# Editing a minibinder against a Rhodobacterales membrane protein

The target is a putative integral membrane protein from Rhodobacterales, or possibly one domain of it. The site spans several strands and their neighbouring loops, mixing valines and aromatic rings with polar and charged side chains.

Target sequence: MLRSPLRRQYFIAASMLFLTQLPLPALAGFRVCNQTLDVVNIAVGNWDHDGWETSGWWVAGPNQCAEVIEADLSARYVYVYAQDVFRNPMFDGDTIMCVDAAEFRIRGKEDCLQRGKIAARFREVDTQNAKAWTFNIVTLAQ

Starting binder, 68 residues: MTLEEMLEIMYEIFYEMLEAFLLSERLSGKEREKKIREFFEQMIAGYTDEQLRILFEKYRRKYLEQKQ

The predicted pose of the binder on its target:
Amino acid sequence: MLRSPLRRQYFIAASMLFLTQLPLPALAGFRVCNQTLDVVNIAVGNWDHDGWETSGWWVAGPNQCAEVIEADLSARYVYVYAQDVFRNPMFDGDTIMCVDAAEFRIRGKEDCLQRGKIAARFREVDTQNAKAWTFNIVTLAQ
Amino acid sequence: MTLEEMLEIMYEIFYEMLEAFLLSERLSGKEREKKIREFFEQMIAGYTDEQLRILFEKYRRKYLEQKQ
Repeated sequence: MLRSPLRRQYFIAASMLFLTQLPLPALAGFRVCNQTLDVVNIAVGNWDHDGWETSGWWVAGPNQCAEVIEADLSARYVYVYAQDVFRNPMFDGDTIMCVDAAEFRIRGKEDCLQRGKIAARFREVDTQNAKAWTFNIVTLAQ
Repeated sequence: MTLEEMLEIMYEIFYEMLEAFLLSERLSGKEREKKIREFFEQMIAGYTDEQLRILFEKYRRKYLEQKQ
């Protein structure tokens, strides 16, 4: 009975009512949203009890988001870096931390080149002790 | 050069530049190729034909700069 729009309305309405009665998952962690037309590669840095750590890469297409930290944020400052496919930075930053050419998890932020890593300028993000934060990558003025 | 020829060249460059960032996702070669093509299609969908010609020149220039 594919010609029953009233039945579809009832199912949609019931599903919408069901969704409004259930708690949506609380937003947690650090989300990076790509608001550019480029495909971007994203890295994150933070302090994790044992020291500085950087991780990458998350790839985000236009208008896509990456959940680069999934747990509730426990640190006030999170560091973010992003580049286009040609490794040009999408934004500036003042904190030097380490990345690598492929997937990485790097401990420490000192001596990147001496350790065979790449030094990159991360943006320091003040999450204001929120348990969740969204950082938006936007197009620089052209 | 036709726009289709420009898109083919851009895709080859895009594939080479993005592949390394996806090696660690535990994807098969076929799955990785599909994912890269999907990212490319998402990117070019946001451009008009004229903007794609400009993007092609950017891609060609940036790729040549990396080969120096």

At the start, the binder's first helix lies across target V39, V59, V85 and F86, reaching N41 and W57. Its second helix covers target V39 and V59 through G61, and its third meets target F86. Each design applies edits to the best binder so far, called the parent. The structures, and every verdict on whether binding rises, falls or holds, are computed rather than measured.

1. Relative to the parent, M17→Y/Q66→Y is predicted to bind far worse. In the first helix, Y17 touches target V85 and F86 just as methionine did. In the third, Y66 gives up glutamine's hydrogen bond to the target's F86 backbone and only grazes target R87. Either the lost bond or the added bulk could be responsible.

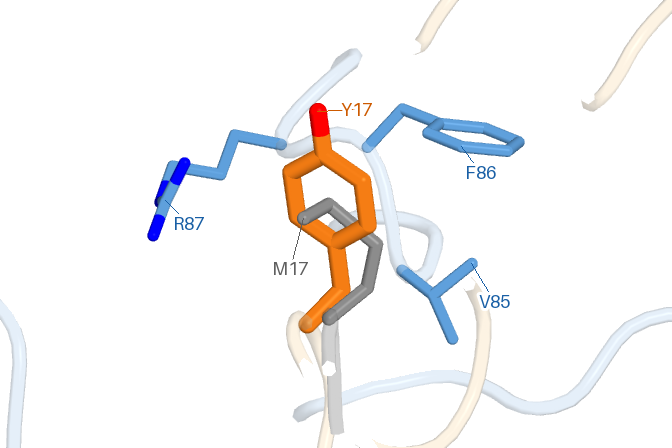
M17→Y beside target V85, F86 and R87, with the old side chain gray, the new one orange and target residues blue. Here and below, any dashes link polar atoms that lie close in one sampled model; a bond that most other predictions lack is treated as absent in the text.

2. The F21→N/S24→N design is classed as lowering predicted affinity. Binder F21 lay against target N41, W57 and R87; asparagine keeps the first two and hydrogen-bonds to N41. In the following loop, N24 still touches target E103. The binder shifts, however, and its L18 leaves target V39, so the new bond may not repay the lost packing.

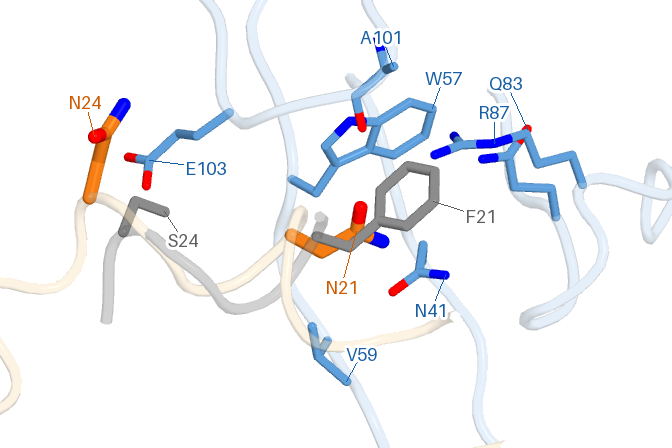
F21→N/S24→N among target N41, W57, R87 and E103.

3. Introduce F39→Y/Y59→Q and you get a steep decline in predicted binding. In the second helix, F39 covered target V39, V59, A60 and G61, while Y59 in the third rested on target F86. The edited binder cannot be placed reliably, so its contacts are unknown. Removing an aromatic partner of F86 is one plausible cost.

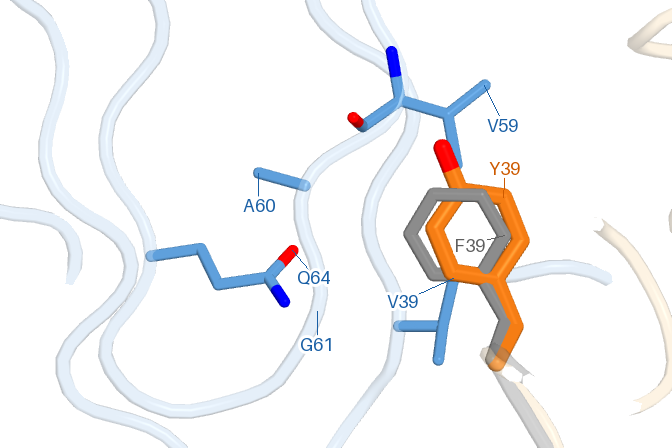
F39→Y laid onto the parent's pose, near target V39, V59, A60 and G61.

4. S24→K/Y47→W reads as a much worse binder in the prediction. Like serine, K24 touches target E103, adding a backbone hydrogen bond there and contact with target W58, but it brings a positive charge close to target R105. In the other binder loop, W47 loses tyrosine's hold on target L37. Repulsion and lost packing may both contribute.

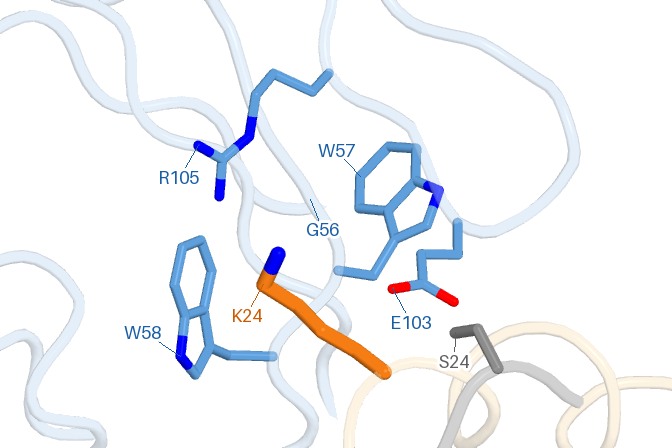
S24→K beside target W58, E103 and R105.

5. Compared with the parent, F21→T/L23→R is expected to bind better. Threonine keeps the ring's contacts with target N41 and W57, drops R87 and hydrogen-bonds to N41. In the loop, R23 brushes target A102 and E103, where leucine had no lasting contact. Binder S24 stops packing against E103, while binder R26 gains a salt bridge to it. Since asparagine made similar contacts at position 21 in design 2, the salt bridge may be what differs, though neither edit is tested alone. This design becomes the parent.

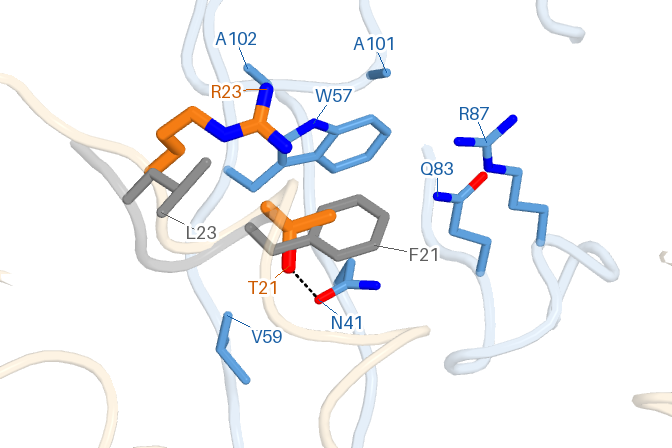
F21→T/L23→R near target N41, W57, R87 and A102.

6. L18→M/F39→M falls in the class of large predicted affinity losses. In the first helix, M18 keeps leucine's contact with target V59 and adds N41 and V85. M39 retains only target V59 from the patch that phenylalanine covered, and binder T21 loses its hydrogen bond. A flexible chain may cover that patch less well than a flat ring.

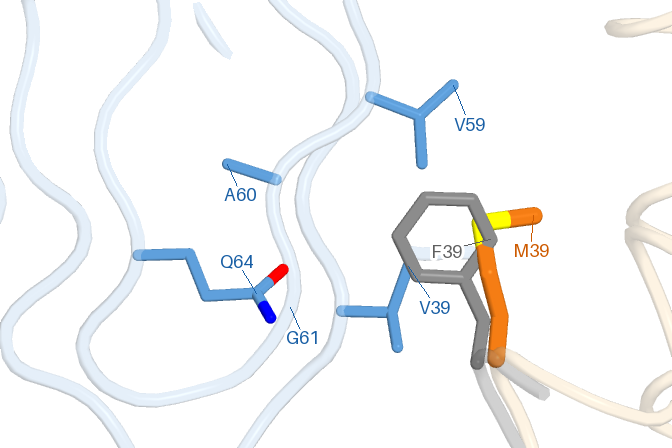
F39→M beside target V39, V59, A60 and G61.

7. Make the edits R23→E/R26→K and modelled binding drops sharply. Both loop arginines lay near target E103, with R26 forming the salt bridge. No dependable pose emerges, but glutamate could repel E103, and lysine may not reproduce arginine's reach and geometry.

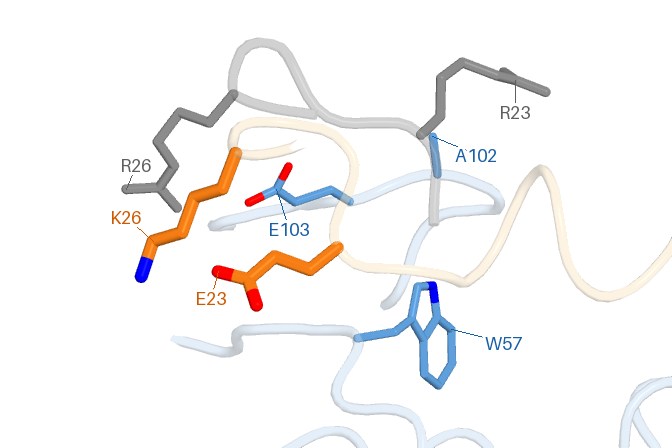
R23→E/R26→K laid onto the parent's pose, near target W57, A102 and E103.

8. For T21→Q/M43→I, the computed verdict is a far worse binder. Q21 trades target N41 and W57 for W58 and V59, hydrogen-bonding to the V59 backbone. In the second helix, I43 extends methionine's contact with target V39 to V59, A60 and G61. The binder moves, separating its M17 from target F86, L22 from target V59 and S24 from target E103. The new contacts apparently fail to replace the old.

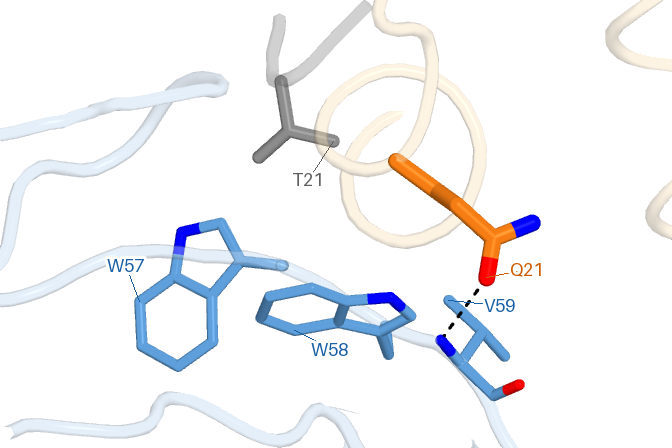
T21→Q near target W57, W58 and V59, with the parent laid onto the new pose.

9. Against the parent, L22→E/Y59→D is predicted to bind much more weakly. Binder L22, at the end of the first helix, rested on target V59, and binder Y59 on target F86. The new arrangement is uncertain, but both edits put acids where nonpolar surfaces met, and burying an unpaired charge is usually costly.

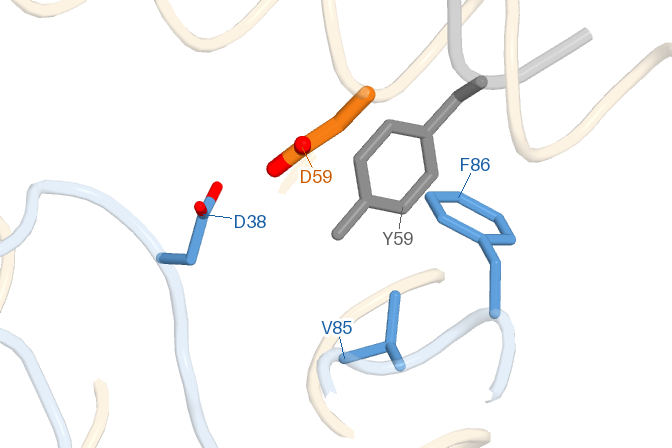
Y59→D with target D38, V85 and F86.

10. The prediction classes M43→W/Y63→L as affinity-reducing. W43 leaves target V39 for F86, while L63 in the third helix loses tyrosine's faint contact with F86. Binder A20 gains a backbone hydrogen bond with target E103, but binder S24 and R26 lose their bonds to it. The bulky tryptophan may be changing how the helices sit.

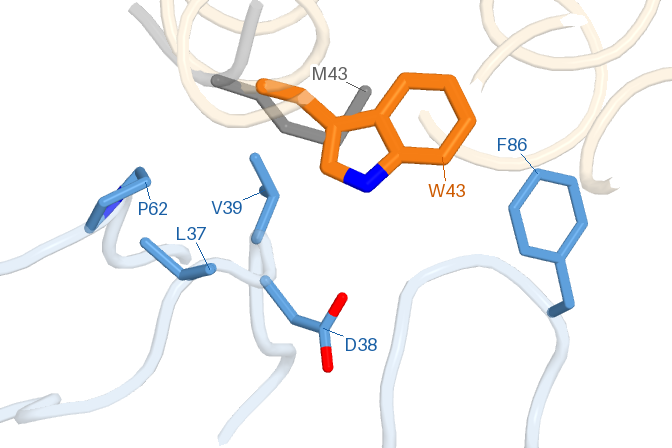
M43→W among target L37, D38, V39, P62 and F86.

11. Introduce S24→G/F39→Y and you get no real shift in predicted binding. Glycine loses serine's hydrogen bond to target E103, and Y39 leaves the patch that phenylalanine covered. The binder repositions, with its I13 and M17 leaving target F86 and M17 finding target V39, V40 and N41. That may compensate, so the result does not show that tyrosine fits the original pose. The parent stays.

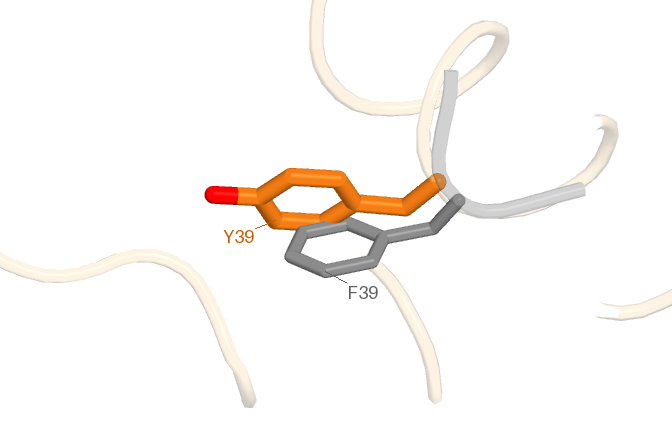
F39→Y with the parent laid onto the new pose and no target residue near enough to draw.

12. M17→I/M43→L registers as a far poorer binder in the model. I17 keeps target V85 but loses F86, while L43 keeps target V39 and adds D38. Despite new contacts from binder A20 and R23, the R26 salt bridge disappears, as does binder Q66's bond to the target's F86 backbone. Branched side chains may fit these spaces less well than the longer, more pliable methionine.

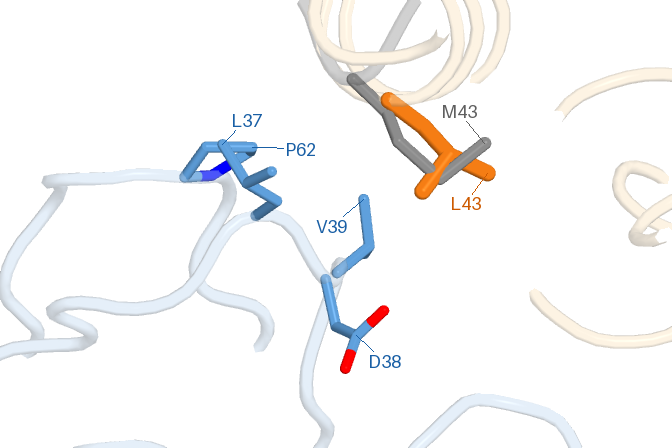
M43→L beside target L37, D38, V39 and P62.

13. Relative to the parent, Y59→M/Q66→D is expected to bind far worse. Both original residues held target F86, one by packing and one through a hydrogen bond to its backbone. The design has no trustworthy pose to inspect, but methionine lacks tyrosine's ring, and aspartate cannot donate a hydrogen bond as glutamine can.

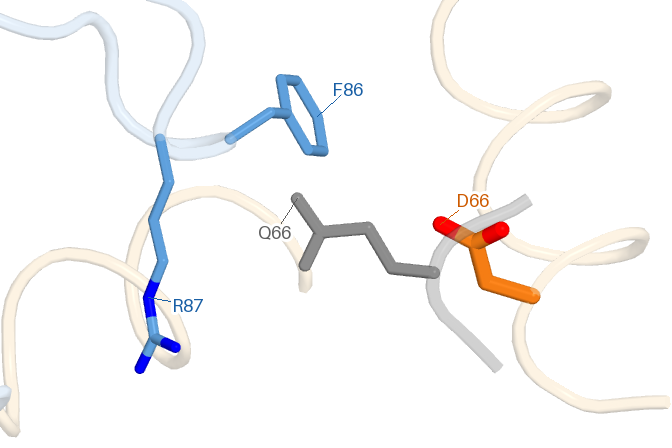
Q66→D laid onto the parent's pose, beside target F86 and R87.

14. L18→M/A20→I is classed as raising predicted affinity. M18 keeps target V59 and also reaches V85. Nearby in the first helix, I20 settles against target A101, which alanine only skimmed. The pose shifts: binder R23 gains a backbone-to-backbone hydrogen bond with target E103 and binder S24 packs against E103, while T21 loses its hydrogen bond. Fuller nonpolar packing may help, though the credit cannot be divided. L18→M also appeared in design 6, which casts suspicion on F39→M there. This design becomes the parent.

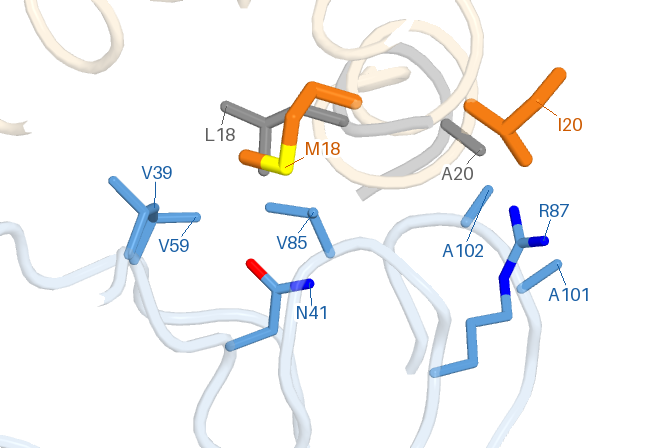
L18→M/A20→I among target V59, V85, A101 and A102.

15. Put in Y47→R/E65→K and modelled binding stays about level. R47 preserves tyrosine's packing and hydrogen bond with target L37 and adds a salt bridge to target D38. Binder position 65, in the third helix, has no lasting contact before or after. Binder K62 also pairs with target D84, so the contacts do not explain the lack of gain. Neither edit is kept.

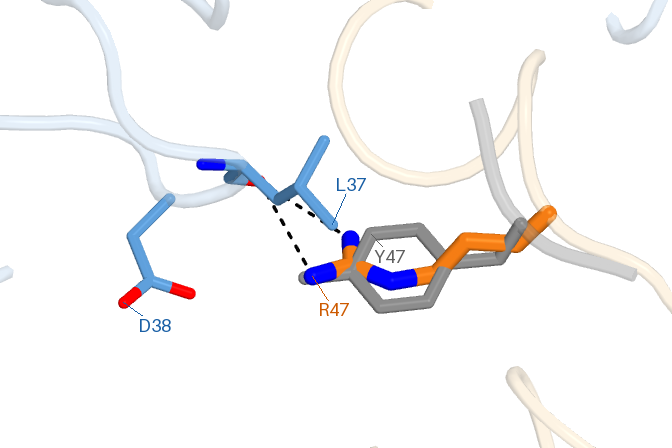
Y47→R beside target L37 and D38, with the parent laid onto the new pose.

16. The computed call on F14→M/Y59→V is a much worse binder. In the first helix, F14 bridged target V39 and V85, while binder Y59 met target F86. The binder's placement is now unresolved, but losing two rings plausibly leaves this nonpolar surface poorly covered.

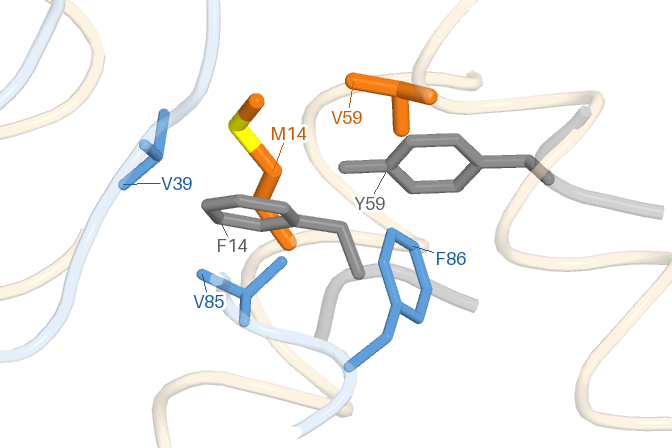
F14→M/Y59→V with target V39, V85 and F86.

17. Next to the parent, I20→E/Y47→R is predicted to bind about the same. E20 touches target A101 as isoleucine did, perhaps using its nonpolar stem. R47 again keeps the contacts with target L37 and pairs with target D38; an exposed salt bridge may gain little over contact with water. The parent is retained.

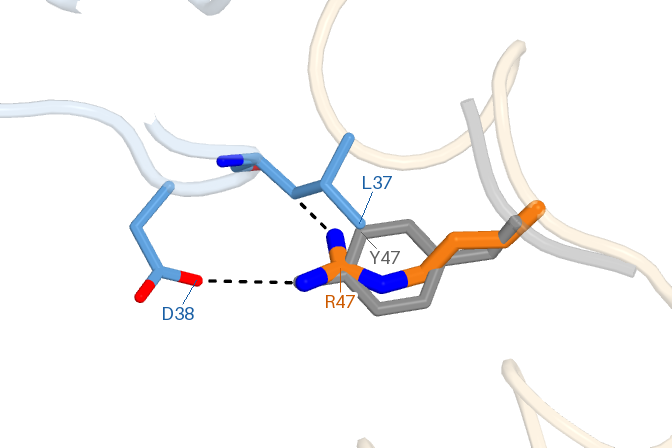
Y47→R beside target L37 and D38.

The best binder overall is design 14, which carries L18→M/A20→I/F21→T/L23→R. It is predicted to bind far better than the start, and its interface is modelled with confidence.

Final sequence: MTLEEMLEIMYEIFYEMMEITLRSERLSGKEREKKIREFFEQMIAGYTDEQLRILFEKYRRKYLEQKQ

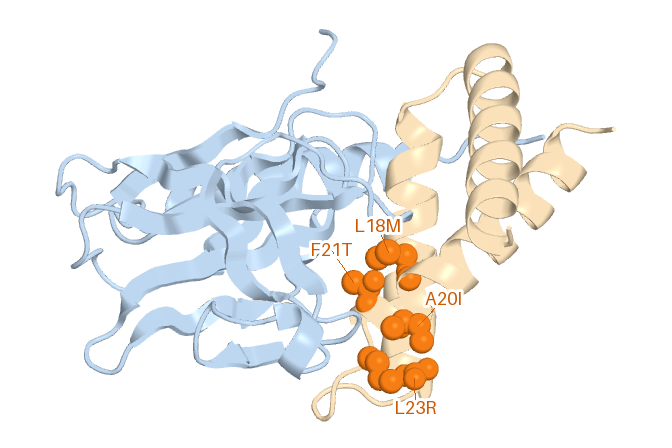
The final complex, with the target pale blue, the binder pale orange and side chains that differ from the start as orange spheres.

What does this target want? Because the edits came in pairs, lessons about single positions are inferences. The predictions favor broad nonpolar coverage of target V39, V59, V85 and F86, supplied by rings at binder F14, F39 and Y59, methionines at 17, 18 and 43, and aliphatic I13 and L22. Binder Q66 adds a hydrogen bond to the target's F86 backbone.

Near the end of the first helix, they favor a small threonine at binder position 21 together with arginine at 23, and a side chain at 20 long enough to rest on target A101. Target E103 is held by the binder's R23 backbone, S24 and positively charged R26. At binder position 47, either tyrosine or arginine maintains contact with target L37.

The predictions argue against replacing binder Y59, since every design that did so lost a reliable pose, and against the swaps tried at M17, M43 and Q66. They also suggest avoiding acids against the central nonpolar patch or at binder position 23, and positive charge beside target R105. Above all, they favor keeping the existing packing intact over collecting new contacts at its expense.